User: One tyrosine stands out on a helix of this target, a SnoaL-like domain-containing protein from Actinomycetes. How does my starting nanobody meet it?

Target: MSAAEVFAQVDRLDPDAMSALLAEDATMVFGNGDPLVGREAILAGNIAFLGYVKGLRHEIRREWTVGDTTVAETDVTYTRRDDKQVTVPAVSIWRVGGDGLITDFRVFYDPAPVFAP

Starting nanobody: QVQLQESGGGLVQAGDSLRLSCAASGRTYLIHRIGWFRQAPGKEREFVAGIKWKSGETHYADFVKGRFTISRDNVKNTVYLQMNSLKPEDTAVYYCAALLLPLRELPEEYFLYWGQGTQVTVSS

This is the structural model for those sequences.
Amino acid sequence: MSAAEVFAQVDRLDPDAMSALLAEDATMVFGNGDPLVGREAILAGNIAFLGYVKGLRHEIRREWTVGDTTVAETDVTYTRRDDKQVTVPAVSIWRVGGDGLITDFRVFYDPAPVFAP
Amino acid sequence: QVQLQESGGGLVQAGDSLRLSCAASGRTYLIHRIGWFRQAPGKEREFVAGIKWKSGETHYADFVKGRFTISRDNVKNTVYLQMNSLKPEDTAVYYCAALLLPLRELPEEYFLYWGQGTQVTVSS
């Protein structure tokens, strides 16, 4: 599953589209945040995310795949609830299981500019 | 959306106890943490205590450690702040607020939904 395929779904801001990429027992971790474990918890977390931003767009800079693991270096543009746009660099890392679904997903970034007053 | 309603504020004497309640309604399954904040006249709002919605894990500001206890009633979707050994400097409007993202940091700007506040006044 390429970075282009993953971020095409993520950028839709549709929790069902995101959930469809994930294994039932998948985990997601954003920055230094608490892990979201299982498809139900991840769905709730993604719905909650929509309360904070109204737009999301990844621009892929570089990508590597080694075995089941993909690393994507991106610039991510958030449209804030006040309609300002904020772009930050982010690295996303995910693993794909034997069924072709994502088993774990991690995002490394600094969220402070997104949530600044 | 999530809605929060504080209650239990009032006028008490120094040394007294008081229990604040924060009733949550709406899409409460989205809540990651509930936090209590307070704002004294002429001061900035400050974090008091927080609790993870699902696990019940708690955090306390250093200035209230040992005197205040935060807890949750899973059936009533209500978070409590038990305040013991109250001091005049605890006088403030107390707010509860909801954090929906799975973040460990608790700055107030990450808390999306806020109650209207309840006044606590501690006289000497």

Expert: That is target Y52, numbering each chain sequentially rather than by an antibody scheme. All structures and outcomes here are computed, with no experimental check. The nanobody's CDR3 loop packs against Y52 and hydrogen-bonds to it through its backbone. Nearby, CDR1 rests on target A44 and I47, while all three CDRs reach the acidic loop residue D34.

User: What does L101F do in CDR3?

Expert: L101 sits against the target's aromatic F49, Y52 and F115. With phenylalanine, the design ranks worse. The ring packs on target F30 and F49, leaving Y52 and F115, and binder R33 and R104 lose their salt bridges to target D34. A larger, flatter side chain probably shifts the loop.

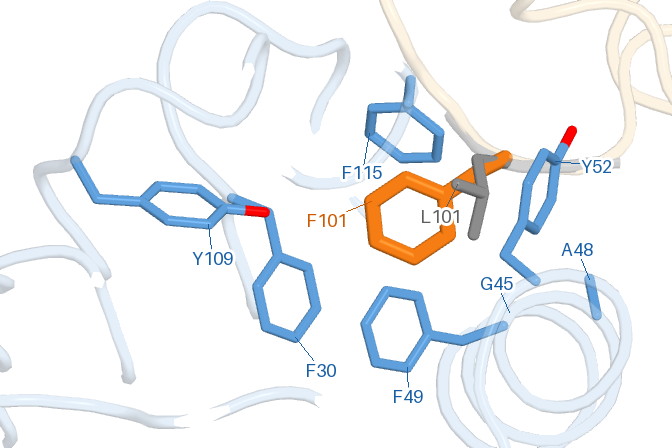
L101F near target F49, Y52 and F115, with the old side chain gray, the new one orange and target residues blue. In every panel, a dashed line is a polar contact in that particular model; the description keeps to bonds found in a majority of the models.

User: And L30R with Y110V?

Expert: L30, in CDR1, covers target A44 and I47. Y110, in CDR3, packs on target F115 and makes a backbone hydrogen bond to Y52. The pair ranks far worse, and no reliable binding mode is predicted. A charge on a nonpolar patch and a lost ring could both hurt, but their effects can't be separated.

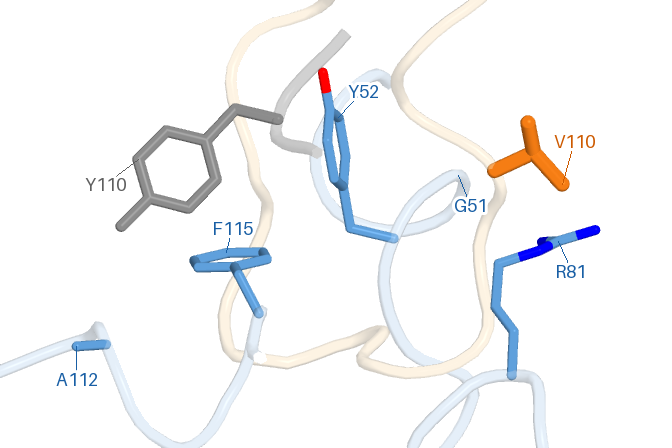
Y110V laid onto the starting pose, near target Y52 and F115.

User: What about L101E?

Expert: This puts an acid where leucine meets target F49, Y52 and F115. It ranks worse than the start, with the nanobody's placement uncertain. Burying a carboxylate among aromatic rings is likely costly.

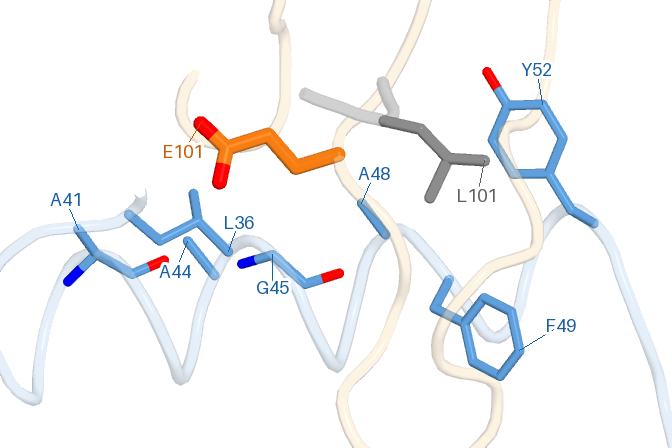
L101E overlaid on the starting pose, near target A48, F49 and Y52.

User: How do L100I and R104Q fare together?

Expert: Both are in CDR3. L100 packs on target A48 and bonds to Y52 through its backbone, while R104 lies against target G33 and pairs with D34. The result is a far worse rank and no dependable pose. Glutamine cannot form the salt bridge, and isoleucine's branching near the backbone may strain the loop. Either could be responsible.

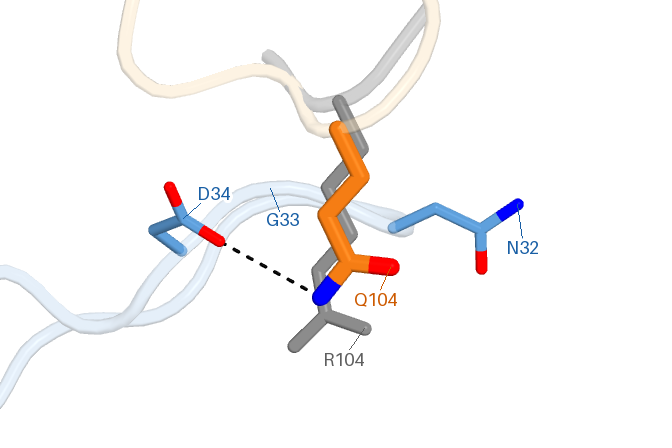
R104Q beside target N32, G33 and D34.

User: Suppose CDR3 takes L99M and P102V.

Expert: L99 only grazes target Y52. P102 packs on target D34 and L36, with a backbone-to-backbone hydrogen bond to D34. This design ranks far worse, and the model cannot place it with confidence. Proline's ring may help hold the loop in shape, though this pair alone can't show that.

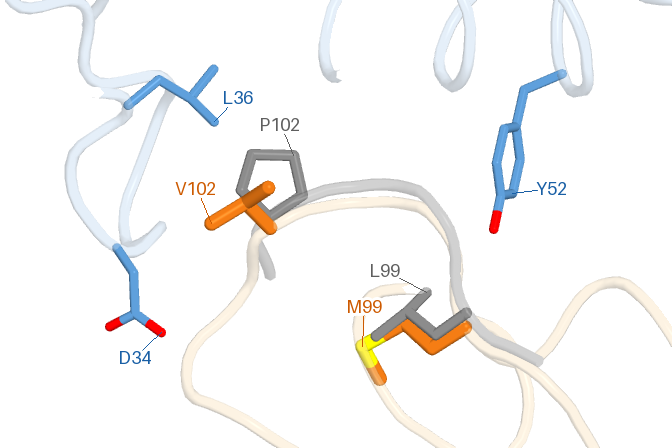
P102V and L99M with target D34, L36 and Y52.

User: And L99M paired with R27E?

Expert: R27, in CDR1, just brushes target I47, as L99 does Y52. This combination ranks better and becomes the current lead. E27 makes no lasting contact, M99 still only grazes Y52, and binder P102 stops packing on target D34, so the contacts don't explain the gain. Since methionine is tolerated here, P102V looks the likelier problem in the previous design.

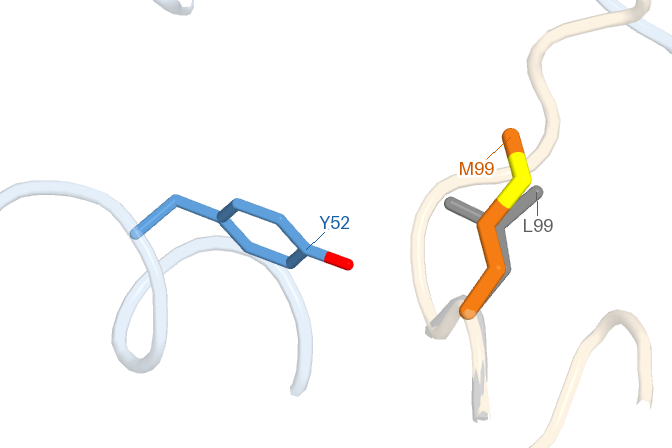
L99M next to target Y52.

User: What happens with L101W and P102Y on that lead?

Expert: Here L101 touches target Y52 and F115, while P102 packs on target L36 and keeps its backbone bond to D34. The design ranks far worse, with no trustworthy pose. Adjacent bulky rings may be more than the site can hold.

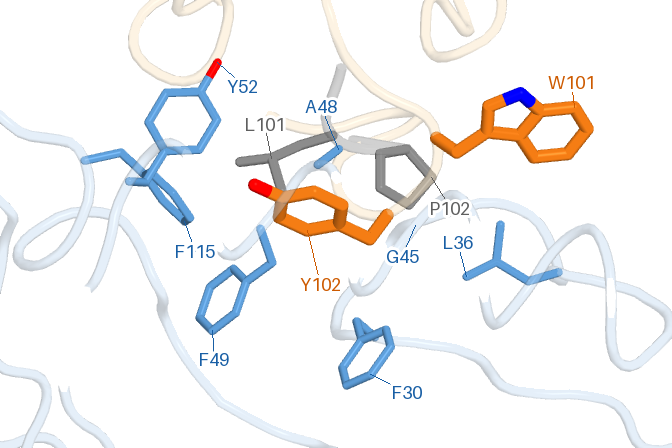
P102Y and L101W near target L36, F49, Y52 and F115.

User: What about L103F?

Expert: L103, in CDR3, makes only glancing contact with target F30, G33 and F115. Phenylalanine ranks better, so this is now the current lead. F103 packs on target Y52 and F115, binder L101 gains target A48, and P102 packs on D34 again. The ring seems to fill space that leucine left open, seating its neighbors as well.

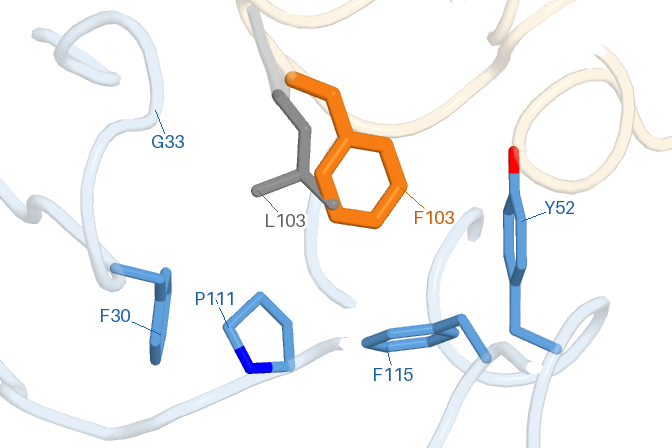
L103F among target F30, G33, Y52 and F115.

User: Say H32N goes in with F103L.

Expert: Binder H32, in CDR1, hydrogen-bonds to target D34, and F103 lies on target Y52 and F115. Together the mutations rank far worse. The asparagine has no stable contact, and L103 keeps F115 but not Y52. Binder R33 gains a salt bridge to target D34, but the packing that L101 and P102 just gained disappears. Losing the ring probably contributes, and H32N may too.

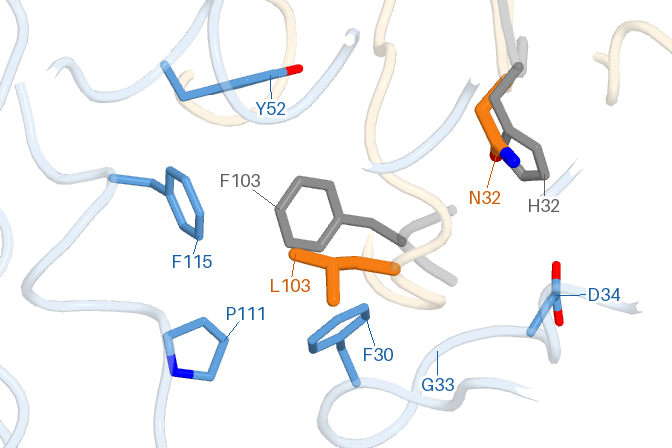
F103L and H32N with target D34, Y52 and F115.

User: How about P102G with F103S?

Expert: P102 holds target D34 and L36, and F103 rests on target Y52 and F115. Against the current lead this ranks far worse, and no convincing pose emerges. Glycine likely loosens the loop, while serine offers little nonpolar surface.

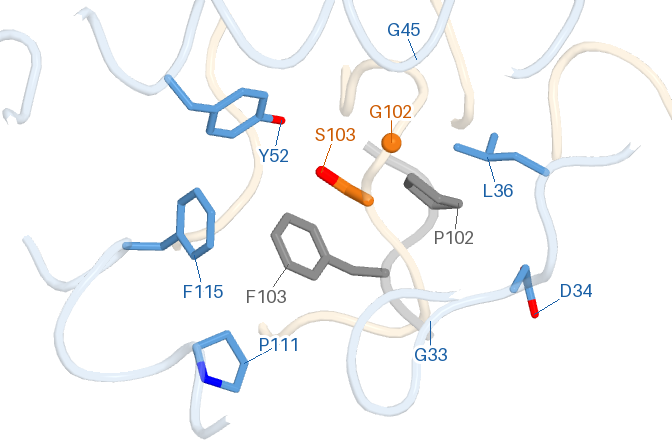
F103S and P102G placed on the lead's pose, near target D34, L36, Y52 and F115.

User: And L101S alone?

Expert: L101 now spans target A48, F49, Y52 and F115. Serine ranks far worse. It reaches only Y52, and binder L100 stops packing on that tyrosine. A small polar side chain presumably leaves this hydrophobic space unfilled.

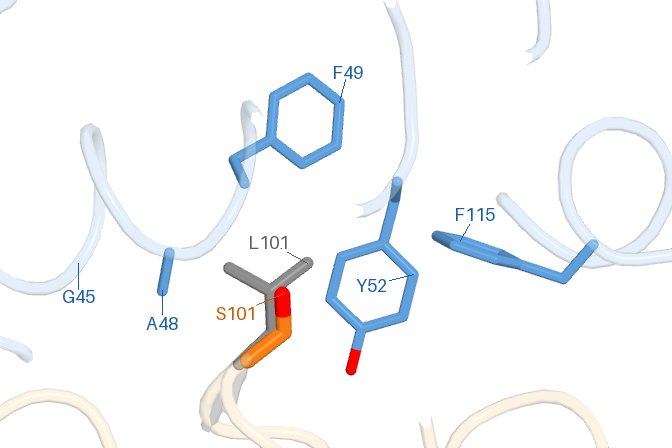
L101S facing target A48, F49, Y52 and F115.

User: What does Y110L do?

Expert: Y110 packs on target F115, with its backbone bonded to Y52. The design ranks worse. Leucine keeps both interactions, but binder F103 moves off target Y52 toward F30 and P111, and binder L101 loses target A48. The tyrosine may help position the rest of CDR3.

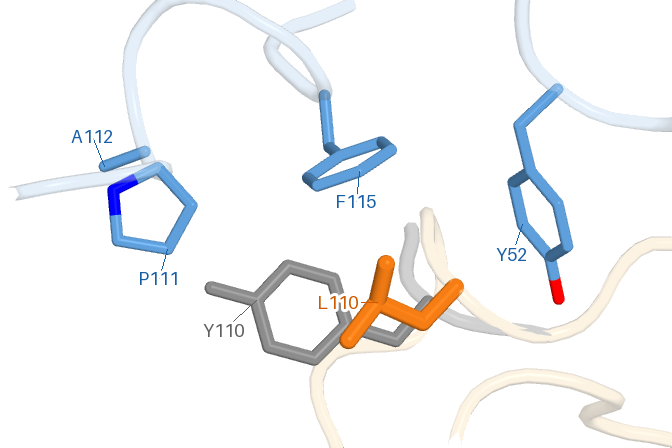
Y110L beside target Y52, P111 and F115.

User: What if L101F is combined with L112Y?

Expert: L101 fills the space by target A48, F49, Y52 and F115, and L112, also in CDR3, covers target G51 and Y52. These rank far worse than the current lead. F101 gains target F30 but loses A48 and F115. Y112 trades target G51 for packing and a hydrogen bond with R81, and binder R33 pairs with target D34. L101F already hurt by itself, so it is a likely contributor, while the effect of L112Y remains unclear.

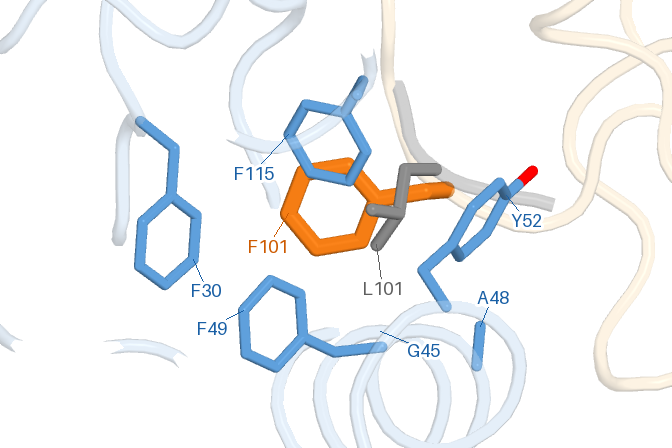
L101F with target F30, A48, F49, Y52 and F115.

User: And P107F?

Expert: P107 is in CDR3 but has no persistent contact with the target. The mutation ranks better and is carried forward in the current lead. F107 makes no steady contact either, and binder H32 loses its hydrogen bond to target D34, so the contacts offer no explanation. An effect on loop shape is possible.

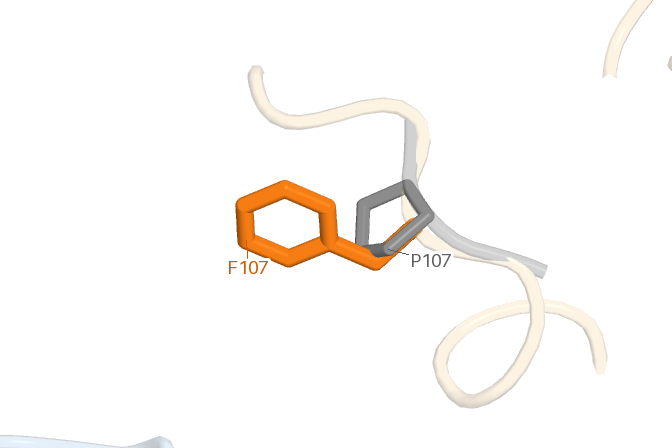
P107F, with no target residue close enough to draw.

User: How does L100Y compare?

Expert: L100 packs on target A48 and Y52, with a backbone hydrogen bond to Y52. Tyrosine ranks worse. It preserves those contacts, and binder L101 even adds a backbone bond to target Y52. The contacts don't reveal why the rank falls.

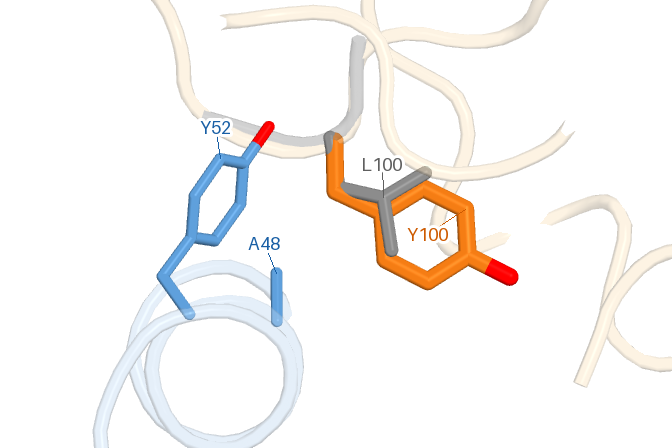
L100Y against target A48 and Y52.

User: What about M99I with P102Y?

Expert: M99 skims target Y52, while P102 packs on target D34 and L36 and bonds to the D34 backbone. The pair ranks worse. I99 still skims Y52, and Y102 keeps proline's contacts while adding target F30. Binder H32 and R33 engage target D34, but L100 loses target A48. Proline is thus not required for the backbone bond, though it may shape the loop better. Neither mutation can be blamed alone.

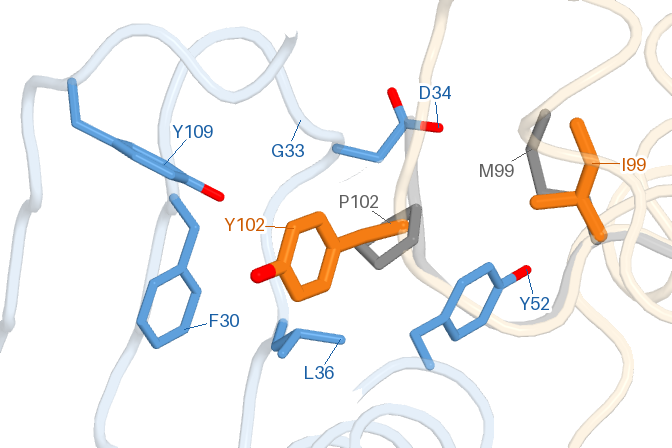
P102Y and M99I near target F30, D34, L36 and Y52.

User: And Y29F with F103L?

Expert: Y29, in CDR1, packs on target A44, and F103 on target Y52 and F115. This one ranks far worse. F29 still touches A44, whereas L103 again keeps F115 and loses Y52. That points toward the missing ring at 103, although losing the hydroxyl at 29 may also matter.

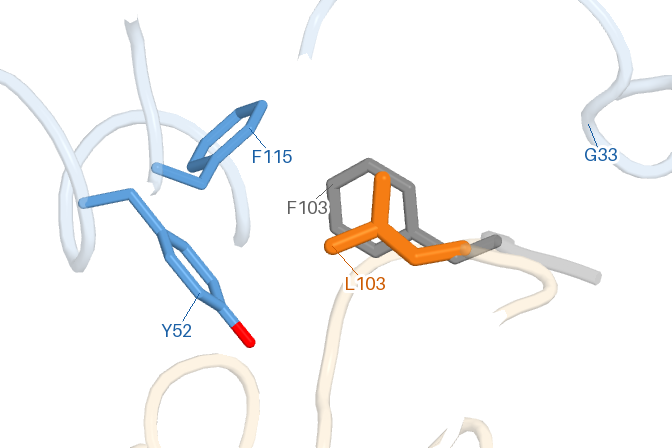
F103L near target G33, Y52 and F115.

User: Which design comes out on top, and what does this target want?

Expert: The best carries R27E, L99M, L103F and P107F. It ranks far better than the start, with a confidently predicted interface.

Final nanobody: QVQLQESGGGLVQAGDSLRLSCAASGETYLIHRIGWFRQAPGKEREFVAGIKWKSGETHYADFVKGRFTISRDNVKNTVYLQMNSLKPEDTAVYYCAAMLLPFRELFEEYFLYWGQGTQVTVSS

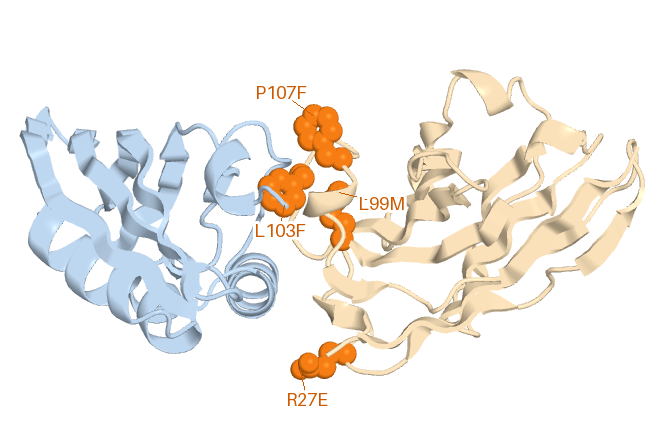
The final complex, with the target pale blue, the binder pale orange and the side chains that differ from the start as orange spheres.

The predictions favor a CDR3 that fits closely around target Y52 and the neighboring A48, F49 and F115. In the binder, that means leucine at 101, phenylalanine at 103, leucine at 100 and tyrosine at 110, with the backbones of 100 and 110 bonded to target Y52. Binder L112 covers target G51 and Y52, and Y29 and L30 cover the patch at target A44 and I47, though none of these was varied alone.

At the target's loop, the favored design sets P102 against D34 and L36 and offers K52 and R104 to the charge of D34. Binder R104 and E105 also hydrogen-bond to target N32, while binder E109 packs on target P117 at the edge. E27, M99 and F107 belong to the best design for reasons the contacts leave open.

The predictions argue against aromatic, acidic or small polar residues at binder 101, smaller side chains at 103 or 110, and tyrosine at 100. Every design replacing P102 also ranks lower, though always alongside another mutation. Extra bonds to the target do not ensure a better rank, and the clearest gain comes from a ring that fits against target Y52 and F115.